A nanobody against an Actinomycetes flavin reductase

The surface covered by this nanobody lay where a helix of the target, a flavin reductase from Actinomycetes, met neighbouring strands and loops. The helix carried positively charged arginines, while the strands offered mostly nonpolar side chains. All the structures and binding outcomes described here came from computation, and none was measured.

The target sequence was: MHELDSRQVNEADFRAVMGSVCGPVAVVTAMEGDAARGTTVSAFCSLSLRPPLVMVALDLSSRLLAHIRRSQRCGVNILGSHQVDLARAFATKADEKFAGVAWRSAQGVPRLDGAAGWLACDLDALVPCGDHAIVVGAVTDAHSADAEPLAYVRQSFGVLAPPA

The starting nanobody was: QVQLVESGGGLVQPGGSLRLSCAASGFKLKFLDMGWFRQDPGKEREFVAALWSSDGSTAYADSVKGRFTISRDNAKNTLYLQMNNPKPEDTAVYYCARNPHFRKSRSAEDYDYWGQGTQVTVSS

In silico complex, binder last:
Amino acid sequence: MHELDSRQVNEADFRAVMGSVCGPVAVVTAMEGDAARGTTVSAFCSLSLRPPLVMVALDLSSRLLAHIRRSQRCGVNILGSHQVDLARAFATKADEKFAGVAWRSAQGVPRLDGAAGWLACDLDALVPCGDHAIVVGAVTDAHSADAEPLAYVRQSFGVLAPPA
Amino acid sequence: QVQLVESGGGLVQPGGSLRLSCAASGFKLKFLDMGWFRQDPGKEREFVAALWSSDGSTAYADSVKGRFTISRDNAKNTLYLQMNNPKPEDTAVYYCARNPHFRKSRSAEDYDYWGQGTQVTVSS
């Protein structure tokens, strides 16, 4: 094996830097037939206003990614600070994540009750990048609630404090 | 509703050409891996060709390389198989199918929806 490329990044350093990024906590959802599916992500952001686009990164092996490729629609549920238990539940690989969860179908995708924000999306683009894919969603419905958004940094959940 | 409808089959002479079409509805072809398979009576479906959504690359069974070409038209939401220089052993029912998994696969069991098939007969 030849020597490392002079621009190779130490993986532990990369993870330490990414731990310092304050991120959103969202649950991306899709339907598999009549069954609701979802997973917790922090790799979410807005992309465009005209047209309204958002993006999420999903692992290429994600079962949710396959569901989104089939249905070509997804929901994005921006969790509120009161929903840490939902964030944890949807971060697991359990088969029955929606048991005991309050949700409803909205524009053909699962919408979680009580979320701070809601987006329904058509799949607009899907771009493999390394071990993940960027899923670009064209927003078809949006709702904002008055709940405090849930934040995630250094593997801890929190809220944004108002400036002094 | 998801549908895949093959057409363009029929009788062709060896050394001729034939183009199969697979019209899709209920989903956009470009977001899924798409494949052509073929089947003789009493046999399992055999991989023929695939078009991978991830990078637009293609794969072919060794028996058809250099003779068949898979392609798609996204505006028409239609998959094609151009069959040049067909041989009698290419006689079969041809199926188009979709694979929703983000892993390239030539295995029929990874394809979740199939068309009804179109018969291709290469005269001997």

Residues were numbered sequentially along each chain, not by an antibody scheme. Each mutant was made from the running best, initially this starting nanobody, and compared with it.

The first mutant had tyrosine in place of Phe31, in the binder's CDR1, and it was predicted to bind far more weakly. Phe31 had rested against the target's Gln72, Leu123, Asp124 and Ala125, with its backbone hydrogen-bonded to target Arg69. With tyrosine, no reliable binding arrangement emerged. The added hydroxyl may have lacked either room or a hydrogen-bonding partner.

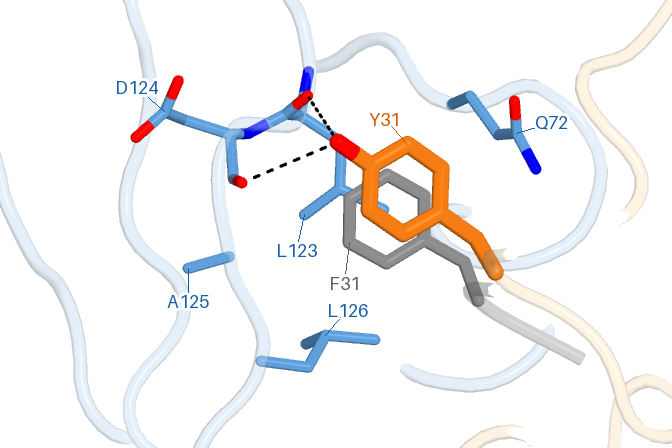
Tyrosine (orange) in place of binder Phe31 (gray), with target Gln72 and Leu123 through Leu126 in blue. Throughout, dashed lines are the polar contacts of just the one model drawn; the text goes by what most predictions agree on, which may be fewer bonds.

With valine in place of Asp112, in CDR3, the design came out far behind in the prediction. The aspartate had formed a salt bridge with target Arg70. Valine had no charge to offer, which probably explained why the nanobody could no longer be placed with confidence.

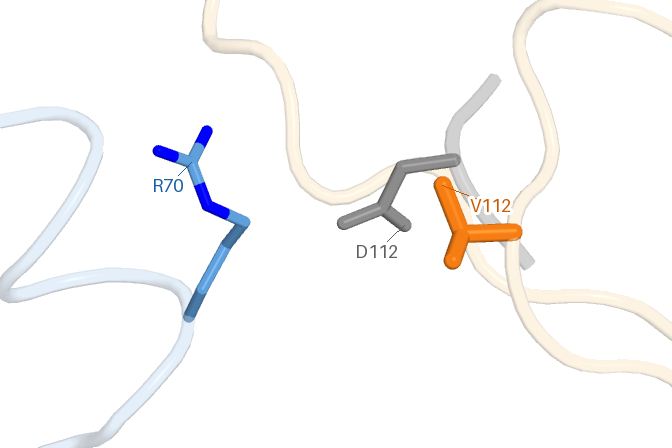
Valine in place of binder Asp112, beside target Arg70.

Next came tryptophan in place of Ser53, in CDR2, and the modelled interface improved. Serine had hydrogen-bonded to target Arg69. Tryptophan lay against the target's Leu60, Arg69, Leu126 and Pro128, and hydrogen-bonded to the backbone of that Leu126. Its neighbours adjusted: binder Phe31 gained contact with target Leu126, while binder Phe102 let go of the target's Leu65, Arg69 and Leu126. A broad ring over a largely nonpolar patch seemed to be worth that trade, and this became the running best.

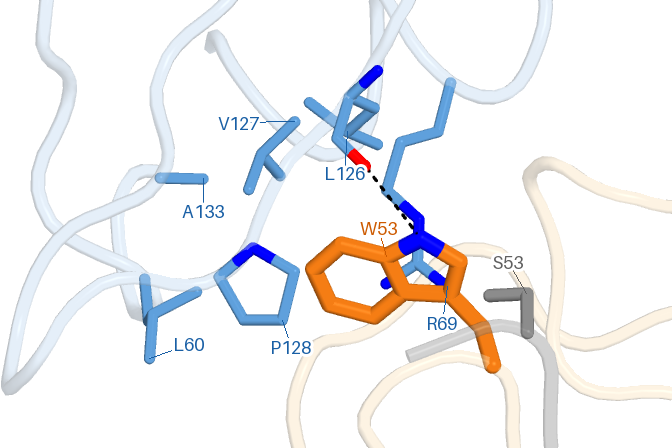
Tryptophan in place of binder Ser53, among target Leu60, Arg69, Leu126 and Pro128.

Serine in place of Asp33, in CDR1, made the modelled interface deteriorate sharply. Asp33 only grazed target Arg69 in the running best, although the two had formed a salt bridge in the starting design. The mutant had no dependable bound structure, suggesting that a negative charge near this arginine mattered even without close contact.

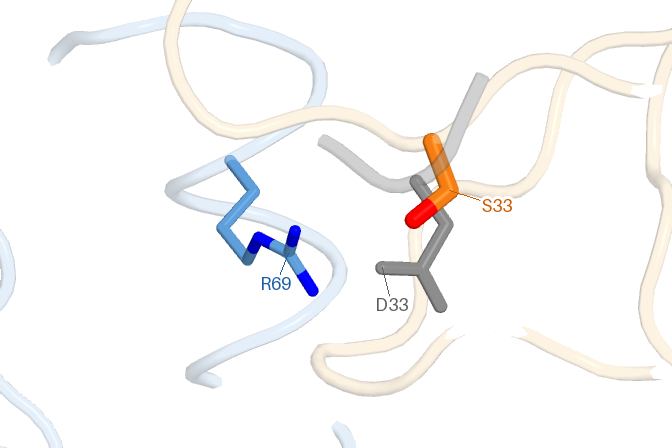
Serine in place of binder Asp33, near target Arg69.

Two CDR3 swaps then arrived together, asparagine in place of His101 and tyrosine in place of Phe102, and the mutant was predicted to bind more tightly. Position 101 kept its backbone hydrogen bond to target Arg69. The ring at 102 stayed on target Leu60 and now reached target Ser61 too, though binder Trp53 lost its hydrogen bond. The more polar ring may have suited that loop, but neither swap could be credited alone. Both were carried forward.

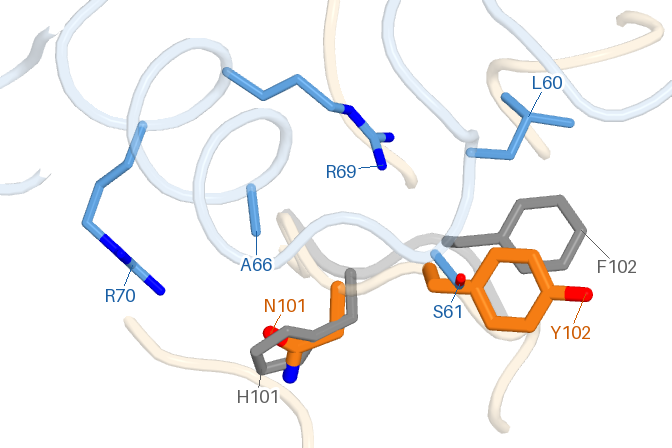
Asparagine and tyrosine in place of binder His101 and Phe102, with target Leu60, Ser61 and Arg69.

Phenylalanine in place of Trp52, in CDR2, came out ahead in the prediction. Neither ring touched the target consistently, but next door, binder Trp53 recovered its hydrogen bond to the backbone of target Leu126. Perhaps the smaller residue let its neighbour settle more favorably. The swap joined the running best.

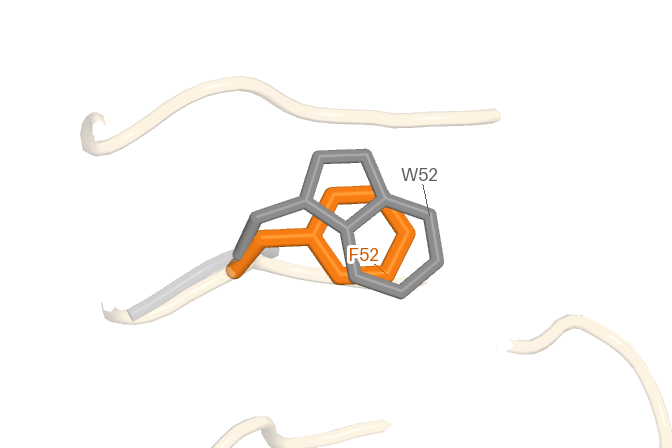
Phenylalanine in place of binder Trp52, with no target residue close enough to draw.

A mutant with phenylalanine in place of Leu32 and serine in place of Arg98 was predicted to bind much more weakly. The binder's Leu32 had leaned on target Arg69, while its Arg98 sat near the like charge of target Arg70. Removing that repulsion might have been expected to help, yet no convincing complex formed in the model. This pair alone could not show which swap was responsible.

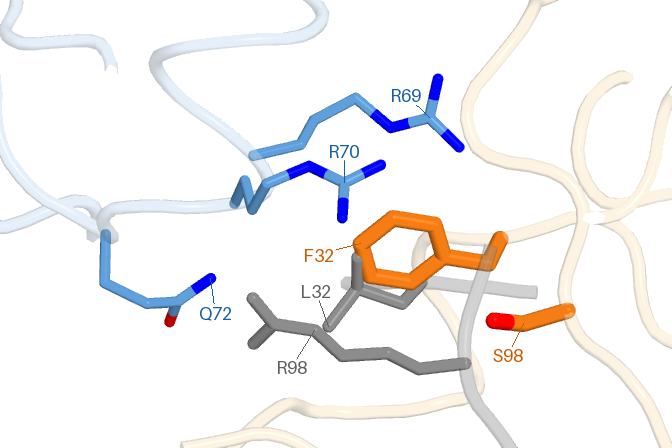
Phenylalanine and serine in place of binder Leu32 and Arg98, with target Arg69, Arg70 and Gln72.

When CDR3 took leucine in place of Asn99 and phenylalanine in place of Asn101, the modelled interface deteriorated greatly. Position 99 lost only a glancing contact with target Arg69, and position 101 kept its backbone hydrogen bond to that arginine. These small changes did not explain why two nonpolar side chains cost so much.

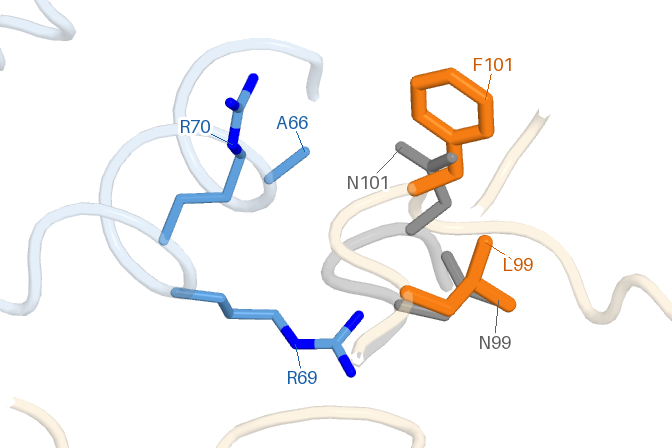
Leucine and phenylalanine in place of binder Asn99 and Asn101, with target Ala66, Arg69 and Arg70.

Glutamate in place of Asp33, together with tyrosine in place of Arg98, fell far behind in the prediction. In the running best, binder Asp33 was again salt-bridged to target Arg69, and binder Arg98 remained near target Arg70. The mutant's position on the target was uncertain. Glutamate kept the charge, so its extra length may have spoiled the geometry, or the tyrosine ring may have fitted poorly.

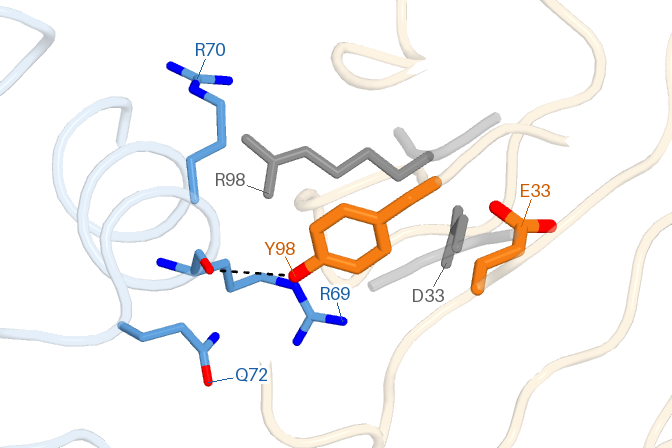
Glutamate and tyrosine in place of binder Asp33 and Arg98, with target Arg69, Arg70 and Gln72.

With alanine in place of Arg98 and methionine in place of Tyr102, the nanobody was predicted to bind more weakly. Alanine removed the like charge near target Arg70 and made no lasting contact. Methionine touched the target's Leu60, Leu65, Ala66 and Arg69, where tyrosine had touched only that Leu60. The contacts therefore did not account for the result. Possibly the arginine or the aromatic ring had helped shape CDR3.

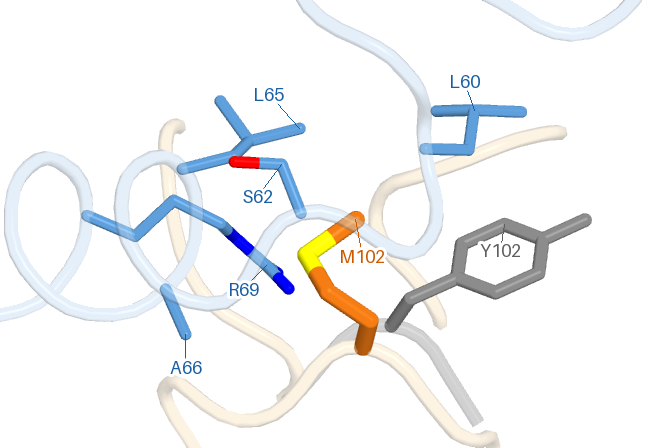
Methionine in place of binder Tyr102, with target Leu60, Leu65, Ala66 and Arg69.

Proline in place of Phe31 left the binder far behind in the prediction. Phe31 had spanned the target's Gln72 and Leu123 through Leu126, while hydrogen-bonding through its backbone to target Arg69. Proline removed the aromatic surface and constrained the backbone, either of which could explain why no trustworthy complex appeared.

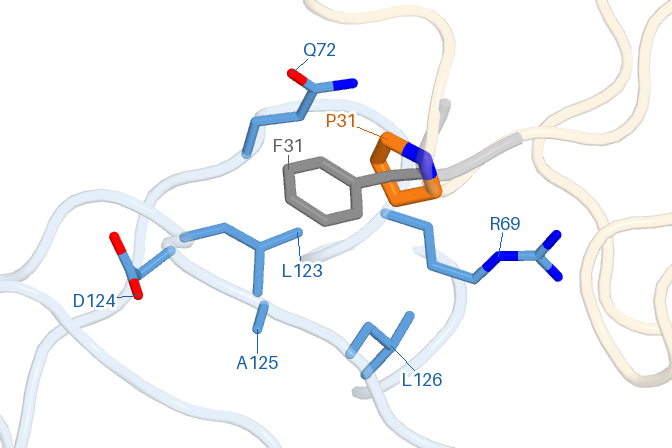
Proline in place of binder Phe31, with target Arg69, Gln72 and Leu123 through Leu126.

Glycine in place of Arg103, in CDR3, improved the modelled interface. Neither residue had a stable contact with the target, and binder Asn101 even lost its backbone hydrogen bond to target Arg69, so the contacts offered no explanation. Less positive charge near the target's arginines, or a freer loop backbone, might have helped. This mutant became the running best.

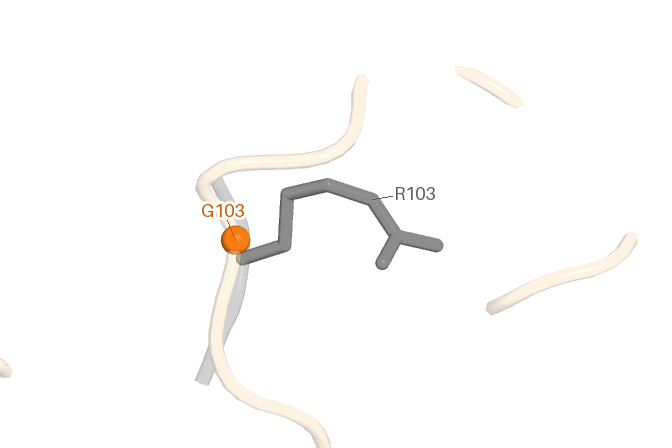
Glycine in place of binder Arg103, with no target residue close enough to draw.

The next mutant carried glutamate in place of Leu32 and was predicted to bind far more weakly. The binder's leucine had rested on target Arg69. An acid might have seemed a natural partner for that arginine, but the model found no settled placement. The position apparently needed a nonpolar side chain of a particular shape.

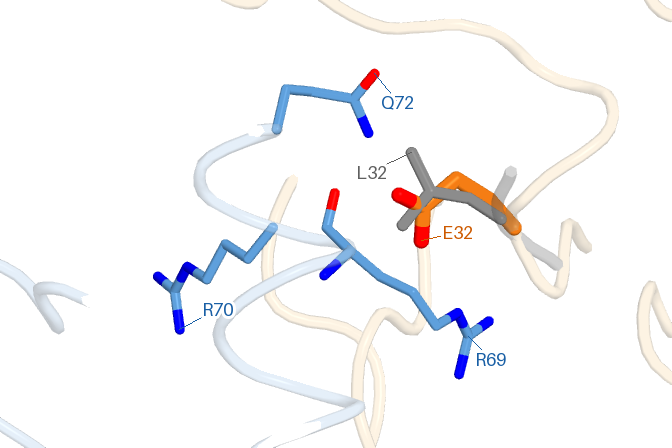
Glutamate in place of binder Leu32, with target Arg69, Arg70 and Gln72.

Tryptophan in place of Leu32 was then combined with glutamate in place of Tyr102, and the modelled interface deteriorated severely. These binder residues had contacted target Arg69 and Leu60, respectively, and the mutant could not be positioned reliably. Extra bulk at 32 and a charge beside a nonpolar leucine were both plausible causes.

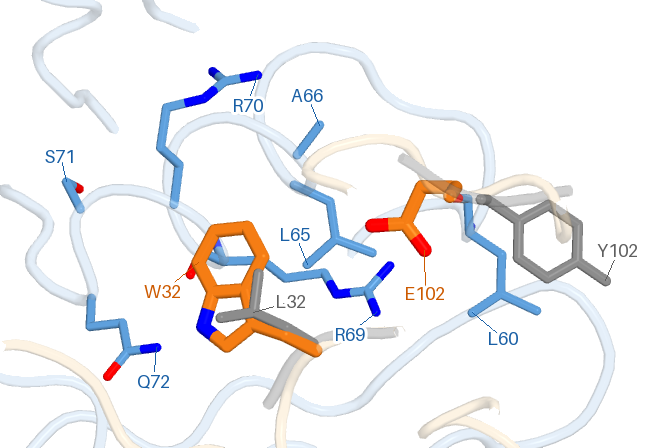
Tryptophan and glutamate in place of binder Leu32 and Tyr102, laid onto the earlier design's pose, with target Leu60, Arg69 and Arg70.

On its own, phenylalanine in place of Leu32 came out far behind in the prediction. Where the binder's leucine had sat against target Arg69, there was now no credible bound arrangement. Being nonpolar was evidently not enough, and the ring may have been too large or rigid. This swap could also have sufficed to sink the earlier pair with serine at 98.

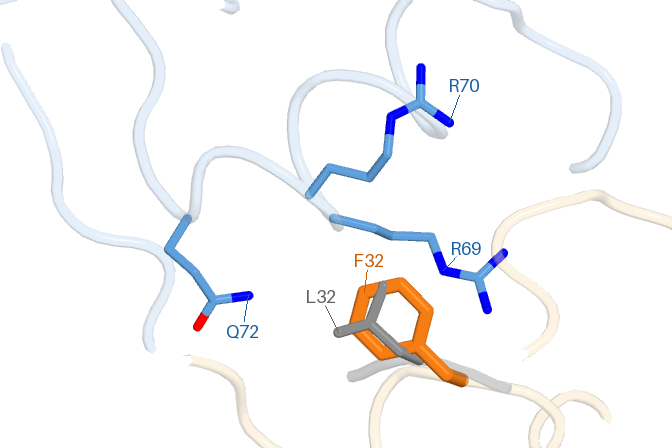
Phenylalanine in place of binder Leu32, with target Arg69, Arg70 and Gln72.

Given tyrosine in place of Asp112, the nanobody was predicted to bind much more weakly. The ring still lay against target Arg70, but the salt bridge was gone. Taken with the valine mutant, this suggested that the position needed its negative charge and that contact alone was no substitute.

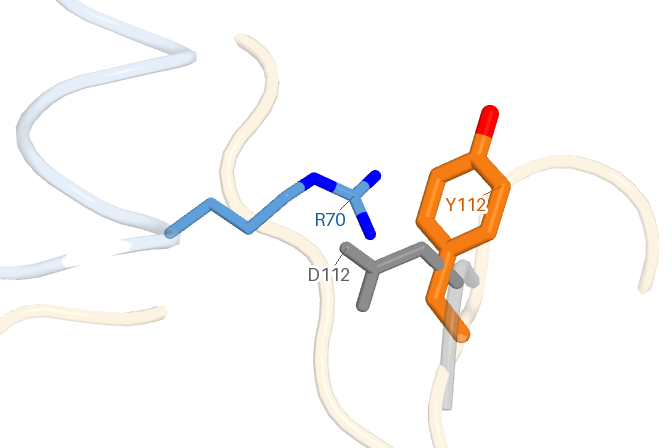
Tyrosine in place of binder Asp112, beside target Arg70.

Aspartate in place of Pro100, in CDR3, caused a large deterioration in the modelled interface. Proline had touched target Arg70 and made a backbone hydrogen bond to target Arg69. Aspartate lost that bond and formed a salt bridge with target Arg70, while binder Asp112 lost its own. Binder Leu32 gained contact with the same arginine, binder Tyr102 moved from the target's Leu60 to its Arg63 and Ala66, and binder Trp53 lost its hydrogen bond. The new acid seemed to compete for a partner already taken, in a loop no longer stiffened by proline.

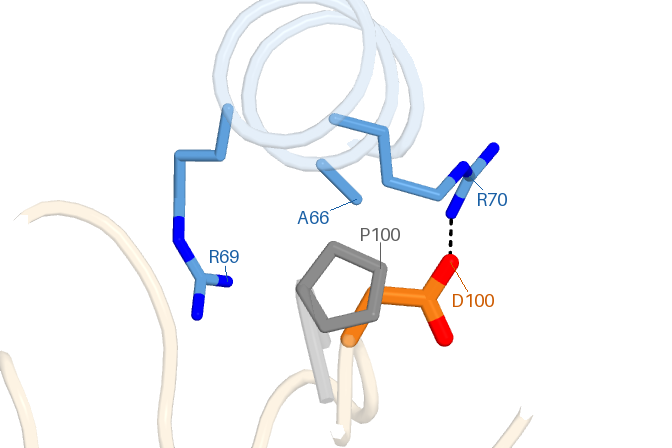
Aspartate in place of binder Pro100, with target Ala66, Arg69 and Arg70.

Tyrosine in place of Trp53 put the binder far behind in the prediction. It still touched target Leu126 and hydrogen-bonded to its backbone, but no longer covered the target's Leu60, Arg69, Pro128 or Ala133. Much of tryptophan's value thus appeared to lie in the breadth of its ring.

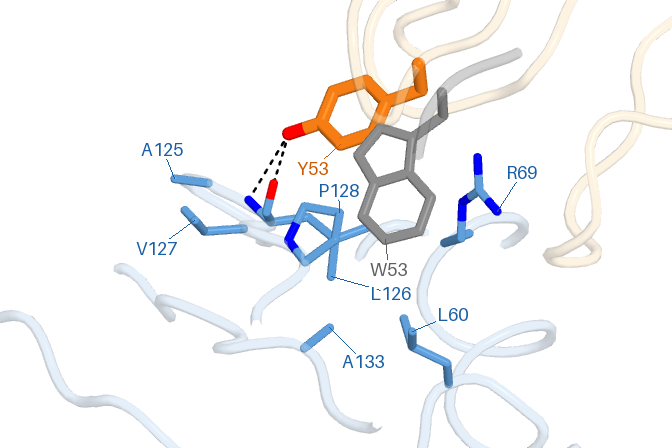
Tyrosine in place of binder Trp53, with target Leu60, Arg69, Leu126, Pro128 and Ala133.

The best design overall carried Phe52, Trp53, Asn101, Tyr102 and Gly103. It was predicted to bind far more tightly than the starting nanobody, and its interface was modelled with confidence.

Its sequence was: QVQLVESGGGLVQPGGSLRLSCAASGFKLKFLDMGWFRQDPGKEREFVAALFWSDGSTAYADSVKGRFTISRDNAKNTLYLQMNNPKPEDTAVYYCARNPNYGKSRSAEDYDYWGQGTQVTVSS

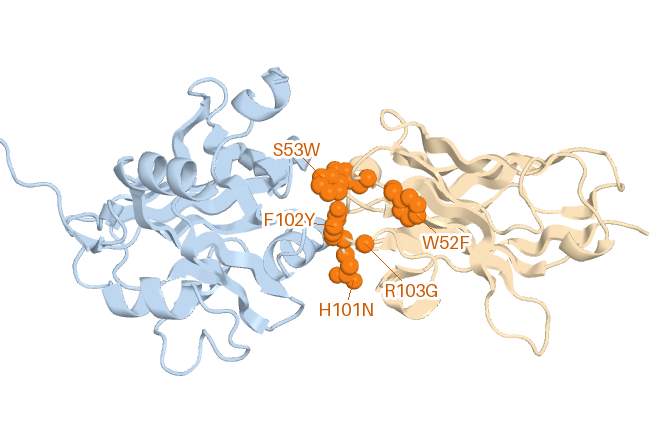
The whole final complex, with the target pale blue, the binder pale orange and side chains that differ from the start as orange spheres.

So what did this target want from a binder? Along the strands, the predictions favored well-fitted aromatic rings: phenylalanine at binder position 31 and tryptophan at 53. At the helix they favored an acid for each arginine, with binder Asp33 facing target Arg69 and binder Asp112 facing target Arg70, supported by the binder's compact, nonpolar Leu32 and Pro100. At the edges, binder Tyr102 covered target Leu60, and the backbone of binder Lys28 hydrogen-bonded to target Gln72. Away from direct contact, the smaller Phe52 and Gly103 were preferred in the binder.

The predictions went against removing either acid, adding a competing one at 100, putting a ring or an acid at 32, shrinking the ring at 53, using tyrosine or proline at 31, or making 99 and 101 nonpolar together. They favored added contact where the binder also kept its pairing with the target's arginines within reach, and even then more contact was no guarantee of a gain.